Designing an antibody Fv against a CSD domain-containing protein

The target is a CSD domain-containing protein from Pseudomonadota: MRGSIKWYDDKKGYGFITSASAGEKDVFLHRSAVISAGLPDVREGQEVIYDFVKNESTGKYSAENIKLV

The starting antibody Fv is: VH: QVQLVQSGAEVKKPGASVKVSCKASGYTFTDYAMHWVRQAPGQGLEWVGWILPKYDYSFYAQKFRGRVTMTRDTSISTAYMELSRLRSDDTAVYYCARDPSPMSLETMDYWGRGTLVTVSS VL: QAVLTQPPSVSGAPGQRVTISCTGSSSNIWEGLNFHWYQQLPGTAPKLLIYGNNQRRSGVPDRFSGSKSGTSASLAITGLQAEDEADYYCQSYDDDDLVSVFGGGTQLTVL

Co-folded model of the target and the binder:
């Protein structure tokens, strides 16, 4: 999956990604995914590739395994 | 001016569900998170969960996970909290409260007046 | 599990100073987080008093102040008045689990 960081707030612990696919909803991004990618932060407009993964405990989808492009 | 107008009091039997509404005015509804907080008679405040109306994305306190659903209708600036499988200890005043997210304040700056939900046999 | 502990009650005479403590559990999550304070007058919804540890909301008298040290926060009320008789709650946000937590509340009595 491909998209760009819409916004991210490290103090809040989350943000959202704008999907590159037209008509798709914004994708939830948890701080843990940013840390797991070895990134100190992410900023609005940065292009990323990511997995769209369902969290089984919450039933919610989020971005995982993100990489800057 | 910011106002949060909640639906009227409800009386329910154990095992039923209740859906409380919170209509917002005086601000852009989709720019701010909405919290739900309850208070049993003579007890303290208990956080239930929050919703991001813009994204229809919500988080719940572990105690309520599986029984609570938070939704909204952005066309009428209204947030909803539905609590299912009601028990007598769910009797409480239920408040909605605005969070000035995403401003990183993490507060509840404006509150509704509360909705009393009574669960009795 | 995040817990904020407050004394159940405090009291003071008019004109005196009282403090209300709010202590986070041993989780290291709380050390970098802000604490906020709410006043609840009898029969009313809570109202935000102090945010960001020590910032007074507009319209809150100077005799209310907040502070933070590590995982503990404190609300101080000086020049105590009869109308300060209320319940007071601290609150913080767990930015790992994305949940808010209230303290158990403190009933302030003005003698």
């Amino acid at each position: 999956m491909r998209g760009s960081i819409k916004w991210y707030d490290d103090k809040k612990g989350y943000g959202f990604i704008t999907s590159a696919s037209a008509g798709e909803k914004d994708v939830f991004l948890h701080r843990s995914a940013v840390i797991s990618a070895g990134l100190p932060d992410v900023r609005e407009g940065q292009e990323v590739i990511y997995d769209f993964v369902k969290n089984e405990s919450t039933g919610k989808y989020s971005a995982e395994n993100i990489k800057l492009v | 001016q910011v106002q949060l107008v909640q639906s009227g009091a409800e009386v329910k039997k154990p095992g039923a569900s209740v859906k409380v509404s919170c209509k917002a005015s005086g601000y852009t509804f989709t720019d701010y998170a909405m919290h739900w907080v309850r208070q049993a008679p003579g007890q303290g405040l208990e956080w239930v969960g929050w919703i991001l109306p813009k994204y229809d994305y919500s988080f719940y306190a572990q105690k309520f996970r599986g029984r609570v659903t938070m939704t909204r209708d952005t066309s009428i600036s209204t947030a909803y909290m539905e609590l299912s499988r009601l028990r007598s200890d769910d009797t409480a005043v239920y408040y909605c409260a605005r969070d000035p997210s995403p401003m990183s304040l993490e507060t509840m700056d404006y509150w509704g007046r509360g909705t009393l939900v009574t669960v009795s046999s | 599990q995040a817990v904020l502990t407050q004394p159940p009650s405090v009291s003071g005479a008019p004109g005196q100073r009282v403090t209300i403590s709010c202590t986070g559990s041993s989780s290291n999550i709380w050390e970098g987080l802000n604490f906020h304070w709410y006043q609840q007058l009898p029969g009313t919804a809570p109202k935000l008093l102090i945010y960001g540890n020590n910032q007074r909301r507009s319209g809150v008298p100077d005799r209310f102040s907040g502070s933070k040290s590590g995982t503990s926060a404190s609300l101080a009320i000086t020049g105590l008045q009869a109308e300060d008789e209320a319940d007071y709650y601290c609150q913080s946000y767990d930015d790992d689990d994305l949940v808010s937590v209230f303290g158990g509340g403190t009933q302030l009595t003005v003698l």

Every structure and outcome described here comes from a computational prediction of the complex, and none is measured.

Round 1 changes H:leucine 52 to isoleucine, L:aspartate 95 to serine and L:leucine 98 to phenylalanine (H: and L: mark the antibody's heavy and light chains, each numbered sequentially; target residues have no prefix). H:Leu52 rests on Tyr14 and Phe16, L:Asp95 forms a salt bridge with Arg31, and L:Leu98 lies against Gly13, Tyr14, Phe28 and His30. The variant ranks far worse than the start and cannot be placed reliably on the target. The lost charge or the altered hydrophobic shapes could be responsible.

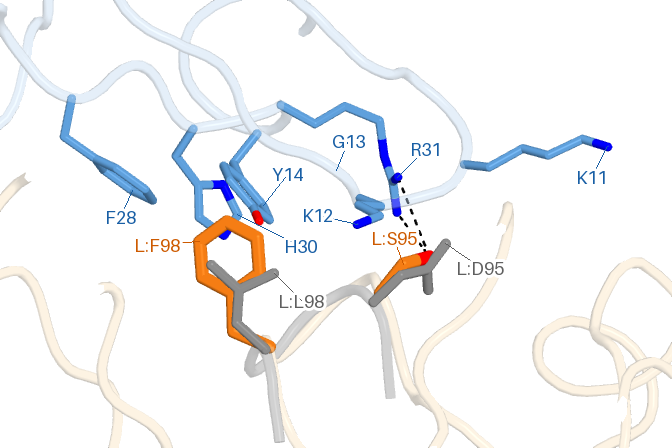
L:leucine 98 to phenylalanine and L:aspartate 95 to serine near Tyr14, Phe28, His30 and Arg31, with old side chains gray, new ones orange and target residues blue. Each close-up shows one of several predicted models, with close polar atoms joined by dashes; the discussion ignores those that don't recur across predictions.

Round 2 substitutes H:tyrosine 57 to glutamine and L:tyrosine 93 to aspartate. The first tyrosine contacts Phe28 and Lys60, while the second lies along Lys12 and hydrogen-bonds to its backbone. Predicted binding is greatly reduced, and the modelled complex is uncertain. Smaller polar side chains probably cannot replace the broad surface of one or both rings.

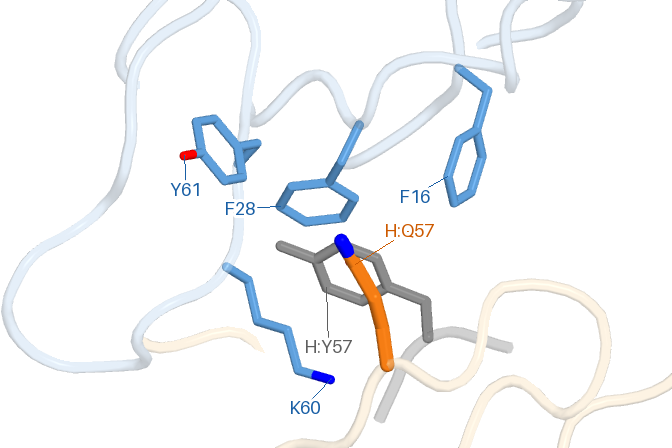
H:tyrosine 57 to glutamine, beside Phe16, Phe28, Lys60 and Tyr61.

Round 3 tries H:tyrosine 55 to arginine with H:glutamate 106 to asparagine. H:Tyr55 hydrogen-bonds to Trp7 and sits against Phe16 and Asp26, whereas H:Glu106 only grazes Lys12. This pair is predicted to bind much more weakly. No dependable structure emerges, but both substitutions make the antibody more positive, which may suit this lysine-rich surface poorly.

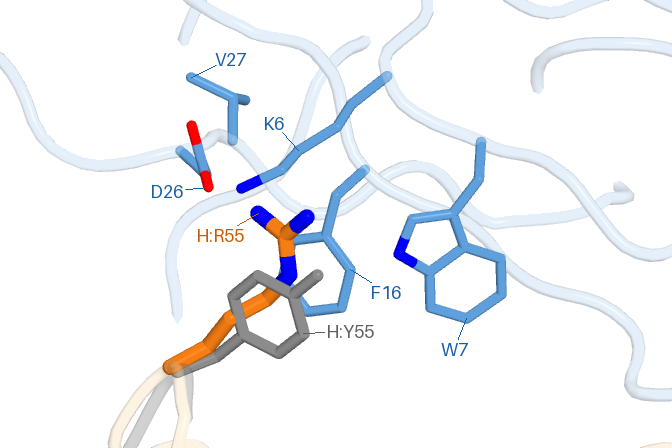
H:tyrosine 55 to arginine, overlaid on the earlier design's pose near Lys6, Trp7, Phe16 and Asp26.

In round 4 the substitutions are H:proline 102 to histidine and L:leucine 98 to tyrosine. The proline has no lasting contact with the target, while the leucine nestles among Tyr14, Phe28 and His30. The design ranks far worse, with no clear binding geometry. Both aromatic replacements of L:Leu98 may be too bulky, although neither is tested alone.

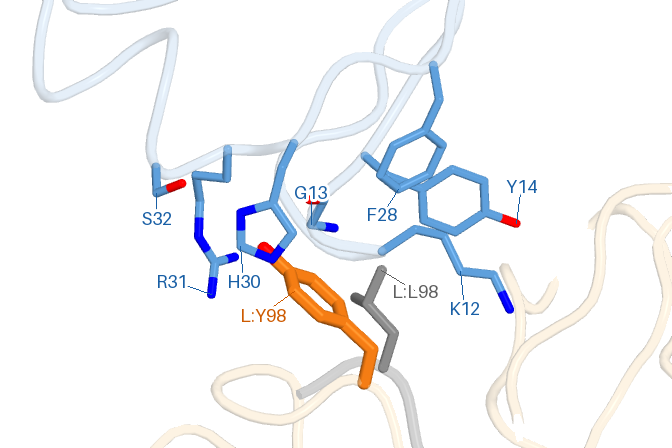
L:leucine 98 to tyrosine, overlaid on the earlier design's pose near Tyr14, Phe28 and His30.

Round 5 alters the second heavy-chain binding loop, CDR-H2: H:leucine 52 to serine, H:tyrosine 55 to isoleucine and H:tyrosine 57 to valine. Together the original residues cover Tyr14, Phe16 and Phe28. Predicted binding is sharply reduced, and new contacts cannot be assigned. Shrinking all three side chains probably leaves those target rings poorly covered.

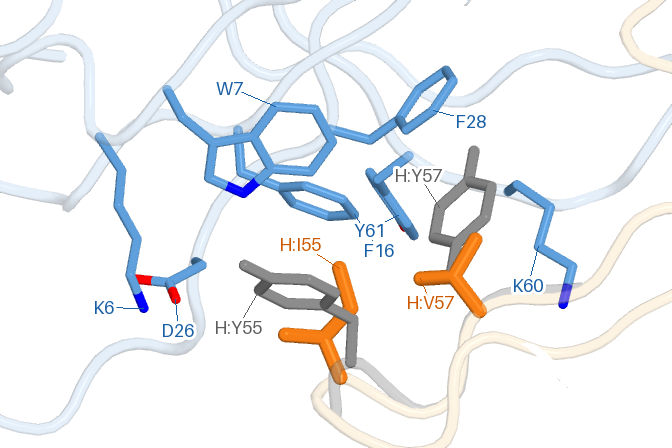
H:tyrosine 57 to valine and H:tyrosine 55 to isoleucine, overlaid on the earlier design's pose near Trp7, Phe16 and Phe28.

Round 6 changes H:tyrosine 55 to phenylalanine and L:tyrosine 93 to histidine. These tyrosines hydrogen-bond to Trp7 and the Lys12 backbone, respectively. The result ranks far worse, and its placement is unreliable. Phenylalanine lacks the hydroxyl and histidine has a shorter reach, so a ring alone may be insufficient at one or both sites.

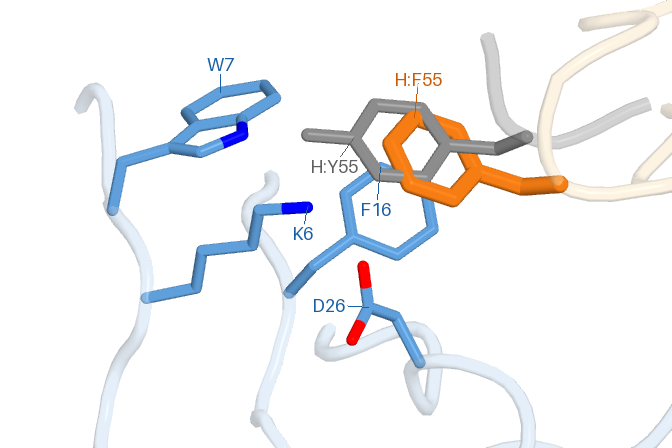
H:tyrosine 55 to phenylalanine, beside Lys6, Trp7, Phe16 and Asp26.

Round 7 combines H:aspartate 99 to glycine, in CDR-H3, with L:phenylalanine 35 to valine, in CDR-L1. Neither original residue touches the target consistently. The variant is predicted to bind much more tightly and replaces the start as the best design so far. The new residues make no regular contact either, but the interface shifts. H:Met103 now meets Lys12, and H:Phe59 and H:Arg65 reach Thr58. Meanwhile H:Trp50 loses its packing with Tyr14, H:Tyr57 with Lys60, and H:Phe59 with Phe28. Smaller residues may let the loops settle differently, though the two substitutions' effects cannot be separated.

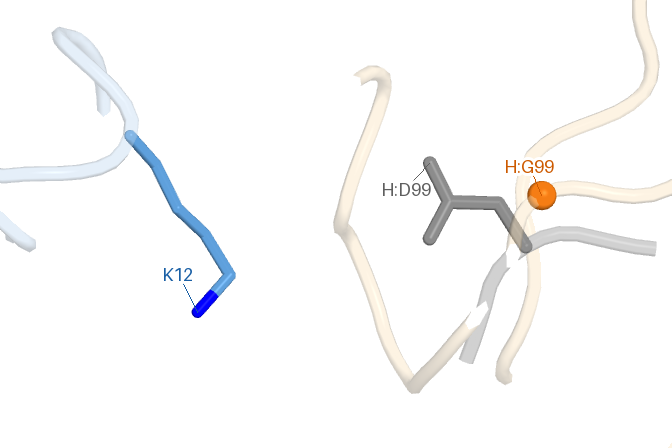
H:aspartate 99 to glycine, shown with Lys12.

Carrying that pair forward, round 8 adds H:tyrosine 57 to leucine, H:serine 58 to tryptophan and L:aspartate 96 to serine. H:Tyr57 now covers Phe16 and Phe28 and hydrogen-bonds to the Tyr61 backbone. H:Ser58 hydrogen-bonds to Lys60, and L:Asp96 pairs with Arg31 while its backbone bonds to His30. Predicted binding is greatly reduced, leaving no trustworthy structure. Lost hydrogen bonds or crowding by the tryptophan are plausible causes.

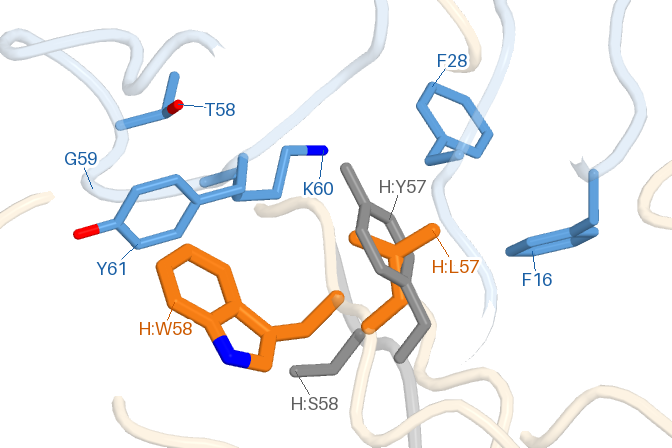
H:tyrosine 57 to leucine and H:serine 58 to tryptophan, near Phe16, Phe28, Lys60 and Tyr61.

Round 9 makes one substitution, H:leucine 105 to valine, where the leucine leans on Tyr14. It ranks worse than the best design so far. Valine only brushes Tyr14, suggesting that the longer side chain is needed to reach the ring. Elsewhere, H:Tyr55 gains packing with Trp7, and H:Tyr57 trades its Tyr61 hydrogen bond for contact with Lys60.

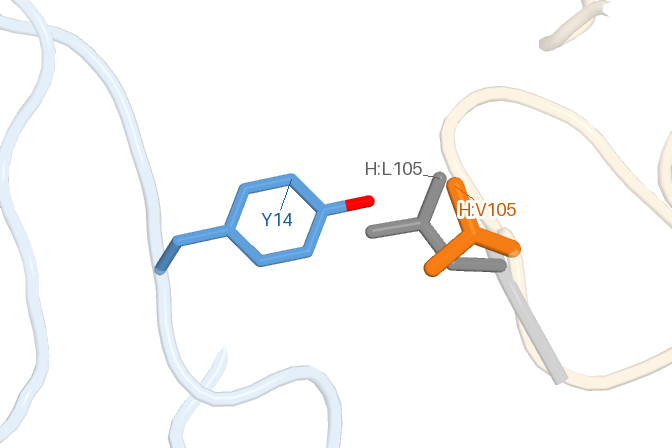
H:leucine 105 to valine, beside Tyr14.

Round 10 changes L:isoleucine 29 to valine, at a CDR-L1 position with no persistent target contact. Predicted binding is improved, and the substitution is kept. Valine, one carbon smaller, also stays off the target, so the contacts do not explain the gain.

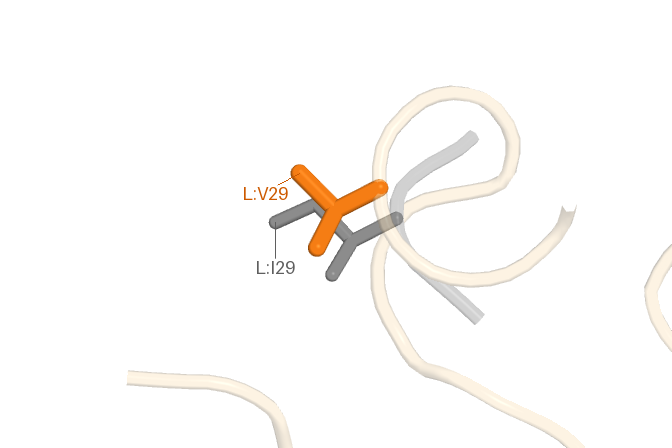
L:isoleucine 29 to valine, with no target residue close enough to draw.

Round 11 pairs H:leucine 52 to isoleucine with H:methionine 108 to phenylalanine. The leucine contacts Tyr14 and Phe16, and the methionine has no regular target partner. The variant ranks far worse. H:Ile52 retains only a glancing contact with Tyr14, H:Phe108 does not engage the target, and H:Tyr55 picks up Lys6. Isoleucine's branching may fit poorly in this combination, or the rigid phenylalanine may displace the loops indirectly.

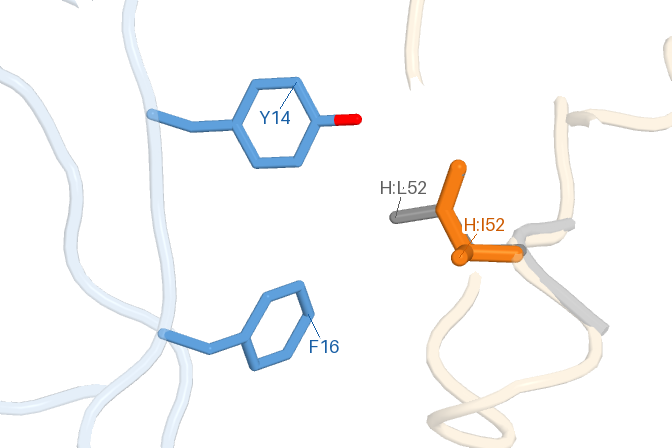
H:leucine 52 to isoleucine, beside Tyr14 and Phe16.

Round 12 tests L:aspartate 95 to asparagine, at a residue salt-bridged to Arg31. This design is predicted to bind more weakly. L:Asn95 hydrogen-bonds to the backbones of Asp10 and Lys11 instead, while H:Trp50 gains contact with Phe28 and L:Leu98 with Gly13. Because asparagine is nearly the same shape as aspartate, the missing negative charge is the likely cost.

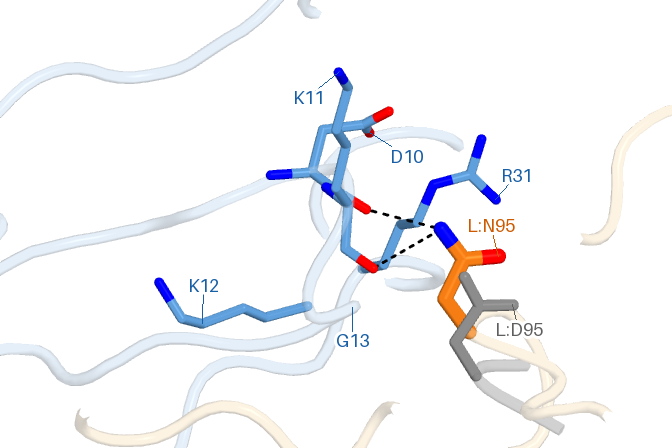
L:aspartate 95 to asparagine, near Asp10, Lys11 and Arg31.

Round 13 introduces H:tyrosine 55 to tryptophan, H:tyrosine 57 to valine and H:phenylalanine 59 to tryptophan. The tyrosines lie over Phe16 and Phe28 and hydrogen-bond to Trp7 and Tyr61, while H:Phe59 touches Thr58. Predicted binding is much reduced, and the antibody's position is poorly defined. Enlarging two rings while removing a third probably spoils the loop's fit.

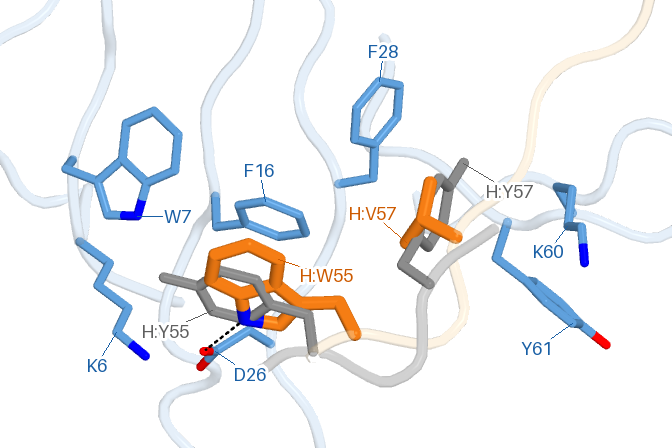
H:tyrosine 55 to tryptophan and H:tyrosine 57 to valine, near Trp7, Phe16, Phe28 and Tyr61.

Round 14 changes H:proline 100 to isoleucine, H:threonine 107 to asparagine and L:aspartate 97 to leucine. These CDR-H3 and CDR-L3 residues have no stable target contacts. The design ranks better, and all three substitutions are carried forward. The replacements likewise do not engage the target, and L:Asp96 even loses its backbone hydrogen bond to His30. The contacts leave the improvement unexplained, and no single substitution can take the credit.

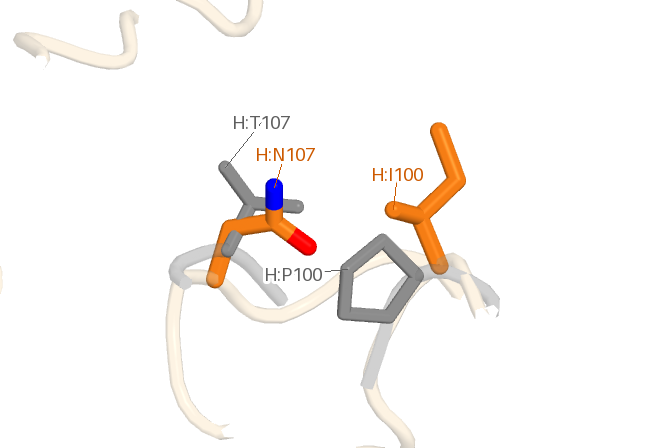
H:proline 100 to isoleucine and H:threonine 107 to asparagine, with no target residue near enough to show.

Round 15 substitutes H:tryptophan 50 to proline. At this stage the tryptophan only skims Phe28. The variant is predicted to bind far more weakly. Proline makes no lasting contact, and the hydrogen bonds from H:Tyr57 to Tyr61 and from the H:Ser58 backbone to Lys60 disappear, although H:Tyr57 gains packing with Lys60 and L:Leu98 with Thr58. The tryptophan may brace CDR-H2, or proline, which restricts the backbone and lacks an amide hydrogen, may distort it.

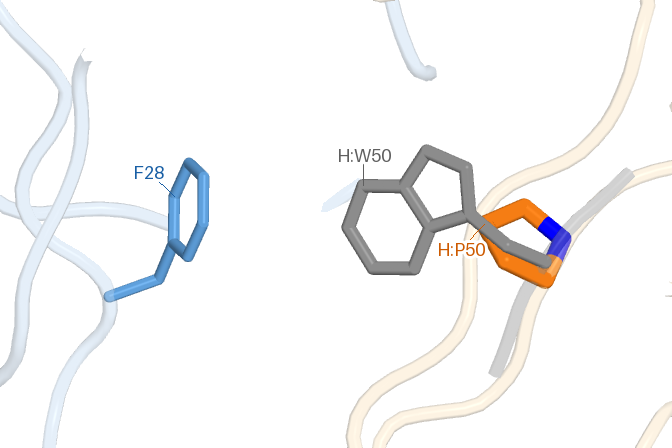
H:tryptophan 50 to proline, beside Phe28.

Round 16 tests H:tyrosine 55 to alanine, at the residue that hydrogen-bonds to Trp7 and contacts Phe16 and Asp26. It ranks far worse. Alanine keeps only the Phe16 contact. H:Lys54 no longer sits close to the similarly charged Lys6, but any relief is apparently outweighed by losing the ring and its hydroxyl.

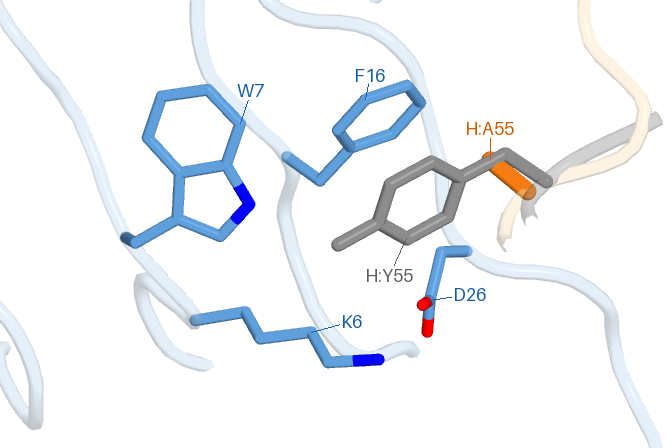
H:tyrosine 55 to alanine, beside Lys6, Trp7, Phe16 and Asp26.

Round 17 combines H:leucine 52 to isoleucine with L:glycine 32 to arginine. The leucine rests on Tyr14 and Phe16, and the glycine has no consistent partner. Predicted binding is essentially unchanged, and the pair is not kept. Here H:Ile52 preserves both contacts. L:Arg32 comes near Arg31 while H:Lys54 parts from Lys6, perhaps exchanging one repulsion for another. Isoleucine thus seems tolerable, which points toward its companion substitutions in rounds 1 and 11.

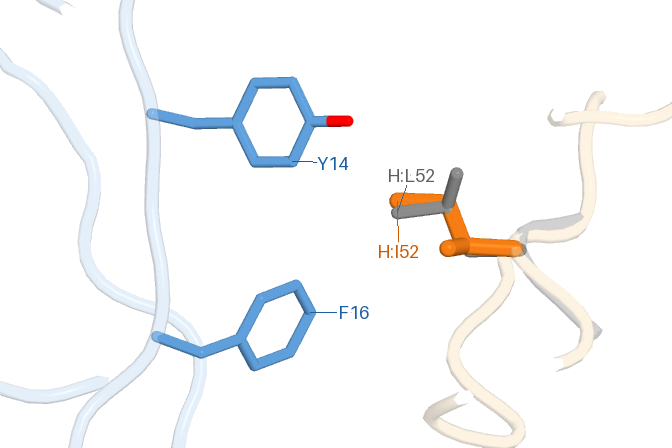
H:leucine 52 to isoleucine, shown with Tyr14 and Phe16.

Round 18 changes L:aspartate 96 to glutamine, where the aspartate forms a salt bridge with Arg31. The variant ranks about the same and is not adopted. Glutamine makes only faint contact with His30 and Arg31. This salt bridge appears dispensable, perhaps because L:Asp95 still supplies a negative charge.

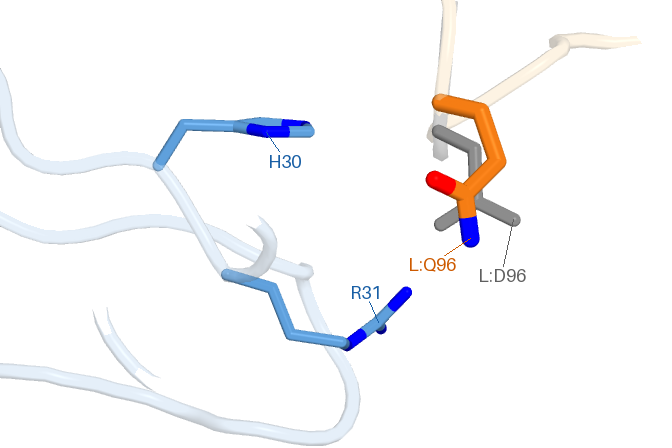
L:aspartate 96 to glutamine, near His30 and Arg31.

The best design overall comes from round 14 and includes the substitutions of rounds 7 and 10. It ranks far better than the start, and its interface is predicted with confidence.

Its sequence is: VH: QVQLVQSGAEVKKPGASVKVSCKASGYTFTDYAMHWVRQAPGQGLEWVGWILPKYDYSFYAQKFRGRVTMTRDTSISTAYMELSRLRSDDTAVYYCARGISPMSLENMDYWGRGTLVTVSS VL: QAVLTQPPSVSGAPGQRVTISCTGSSSNVWEGLNVHWYQQLPGTAPKLLIYGNNQRRSGVPDRFSGSKSGTSASLAITGLQAEDEADYYCQSYDDDLLVSVFGGGTQLTVL

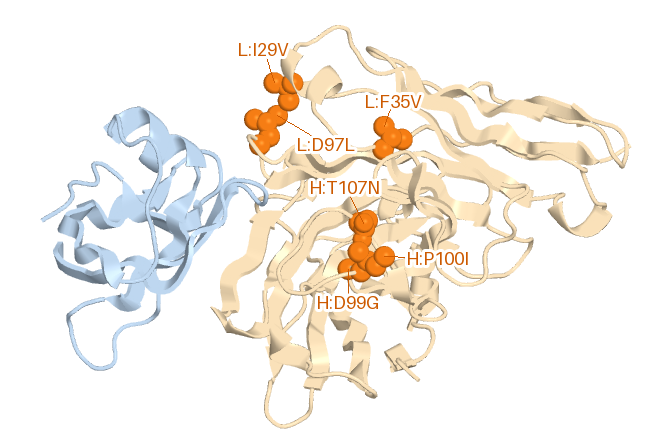
The whole final complex, with the target pale blue, the antibody pale orange and side chains that differ from the start as orange spheres.

The predictions favor a binder that covers the target's aromatic patch of Trp7, Tyr14, Phe16 and Phe28. CDR-H2 carries much of this interface, with H:Tyr55 and H:Tyr57 supplying both rings and hydrogen bonds, and the small polar H:Ser58 bonding to Lys60. Of these, only H:Tyr55 is tested alone. Aliphatic side chains complete the cover: leucine or possibly isoleucine at H:52, leucine in preference to valine at H:105, methionine at H:103 and probably leucine at L:98. Beside Arg31, a negative charge is favored at L:95 and seems optional at L:96.

The predictions argue against replacing the CDR-H2 tyrosines, putting proline at H:50 and, less certainly, adding large rings at H:58, H:108 or L:98. Every predicted gain comes from loop positions without sustained target contact: H:Gly99 with L:Val35, L:Val29 alone, and H:Ile100 with H:Asn107 and L:Leu97. The favored approach is therefore to preserve the main contacting side chains and vary the residues around them.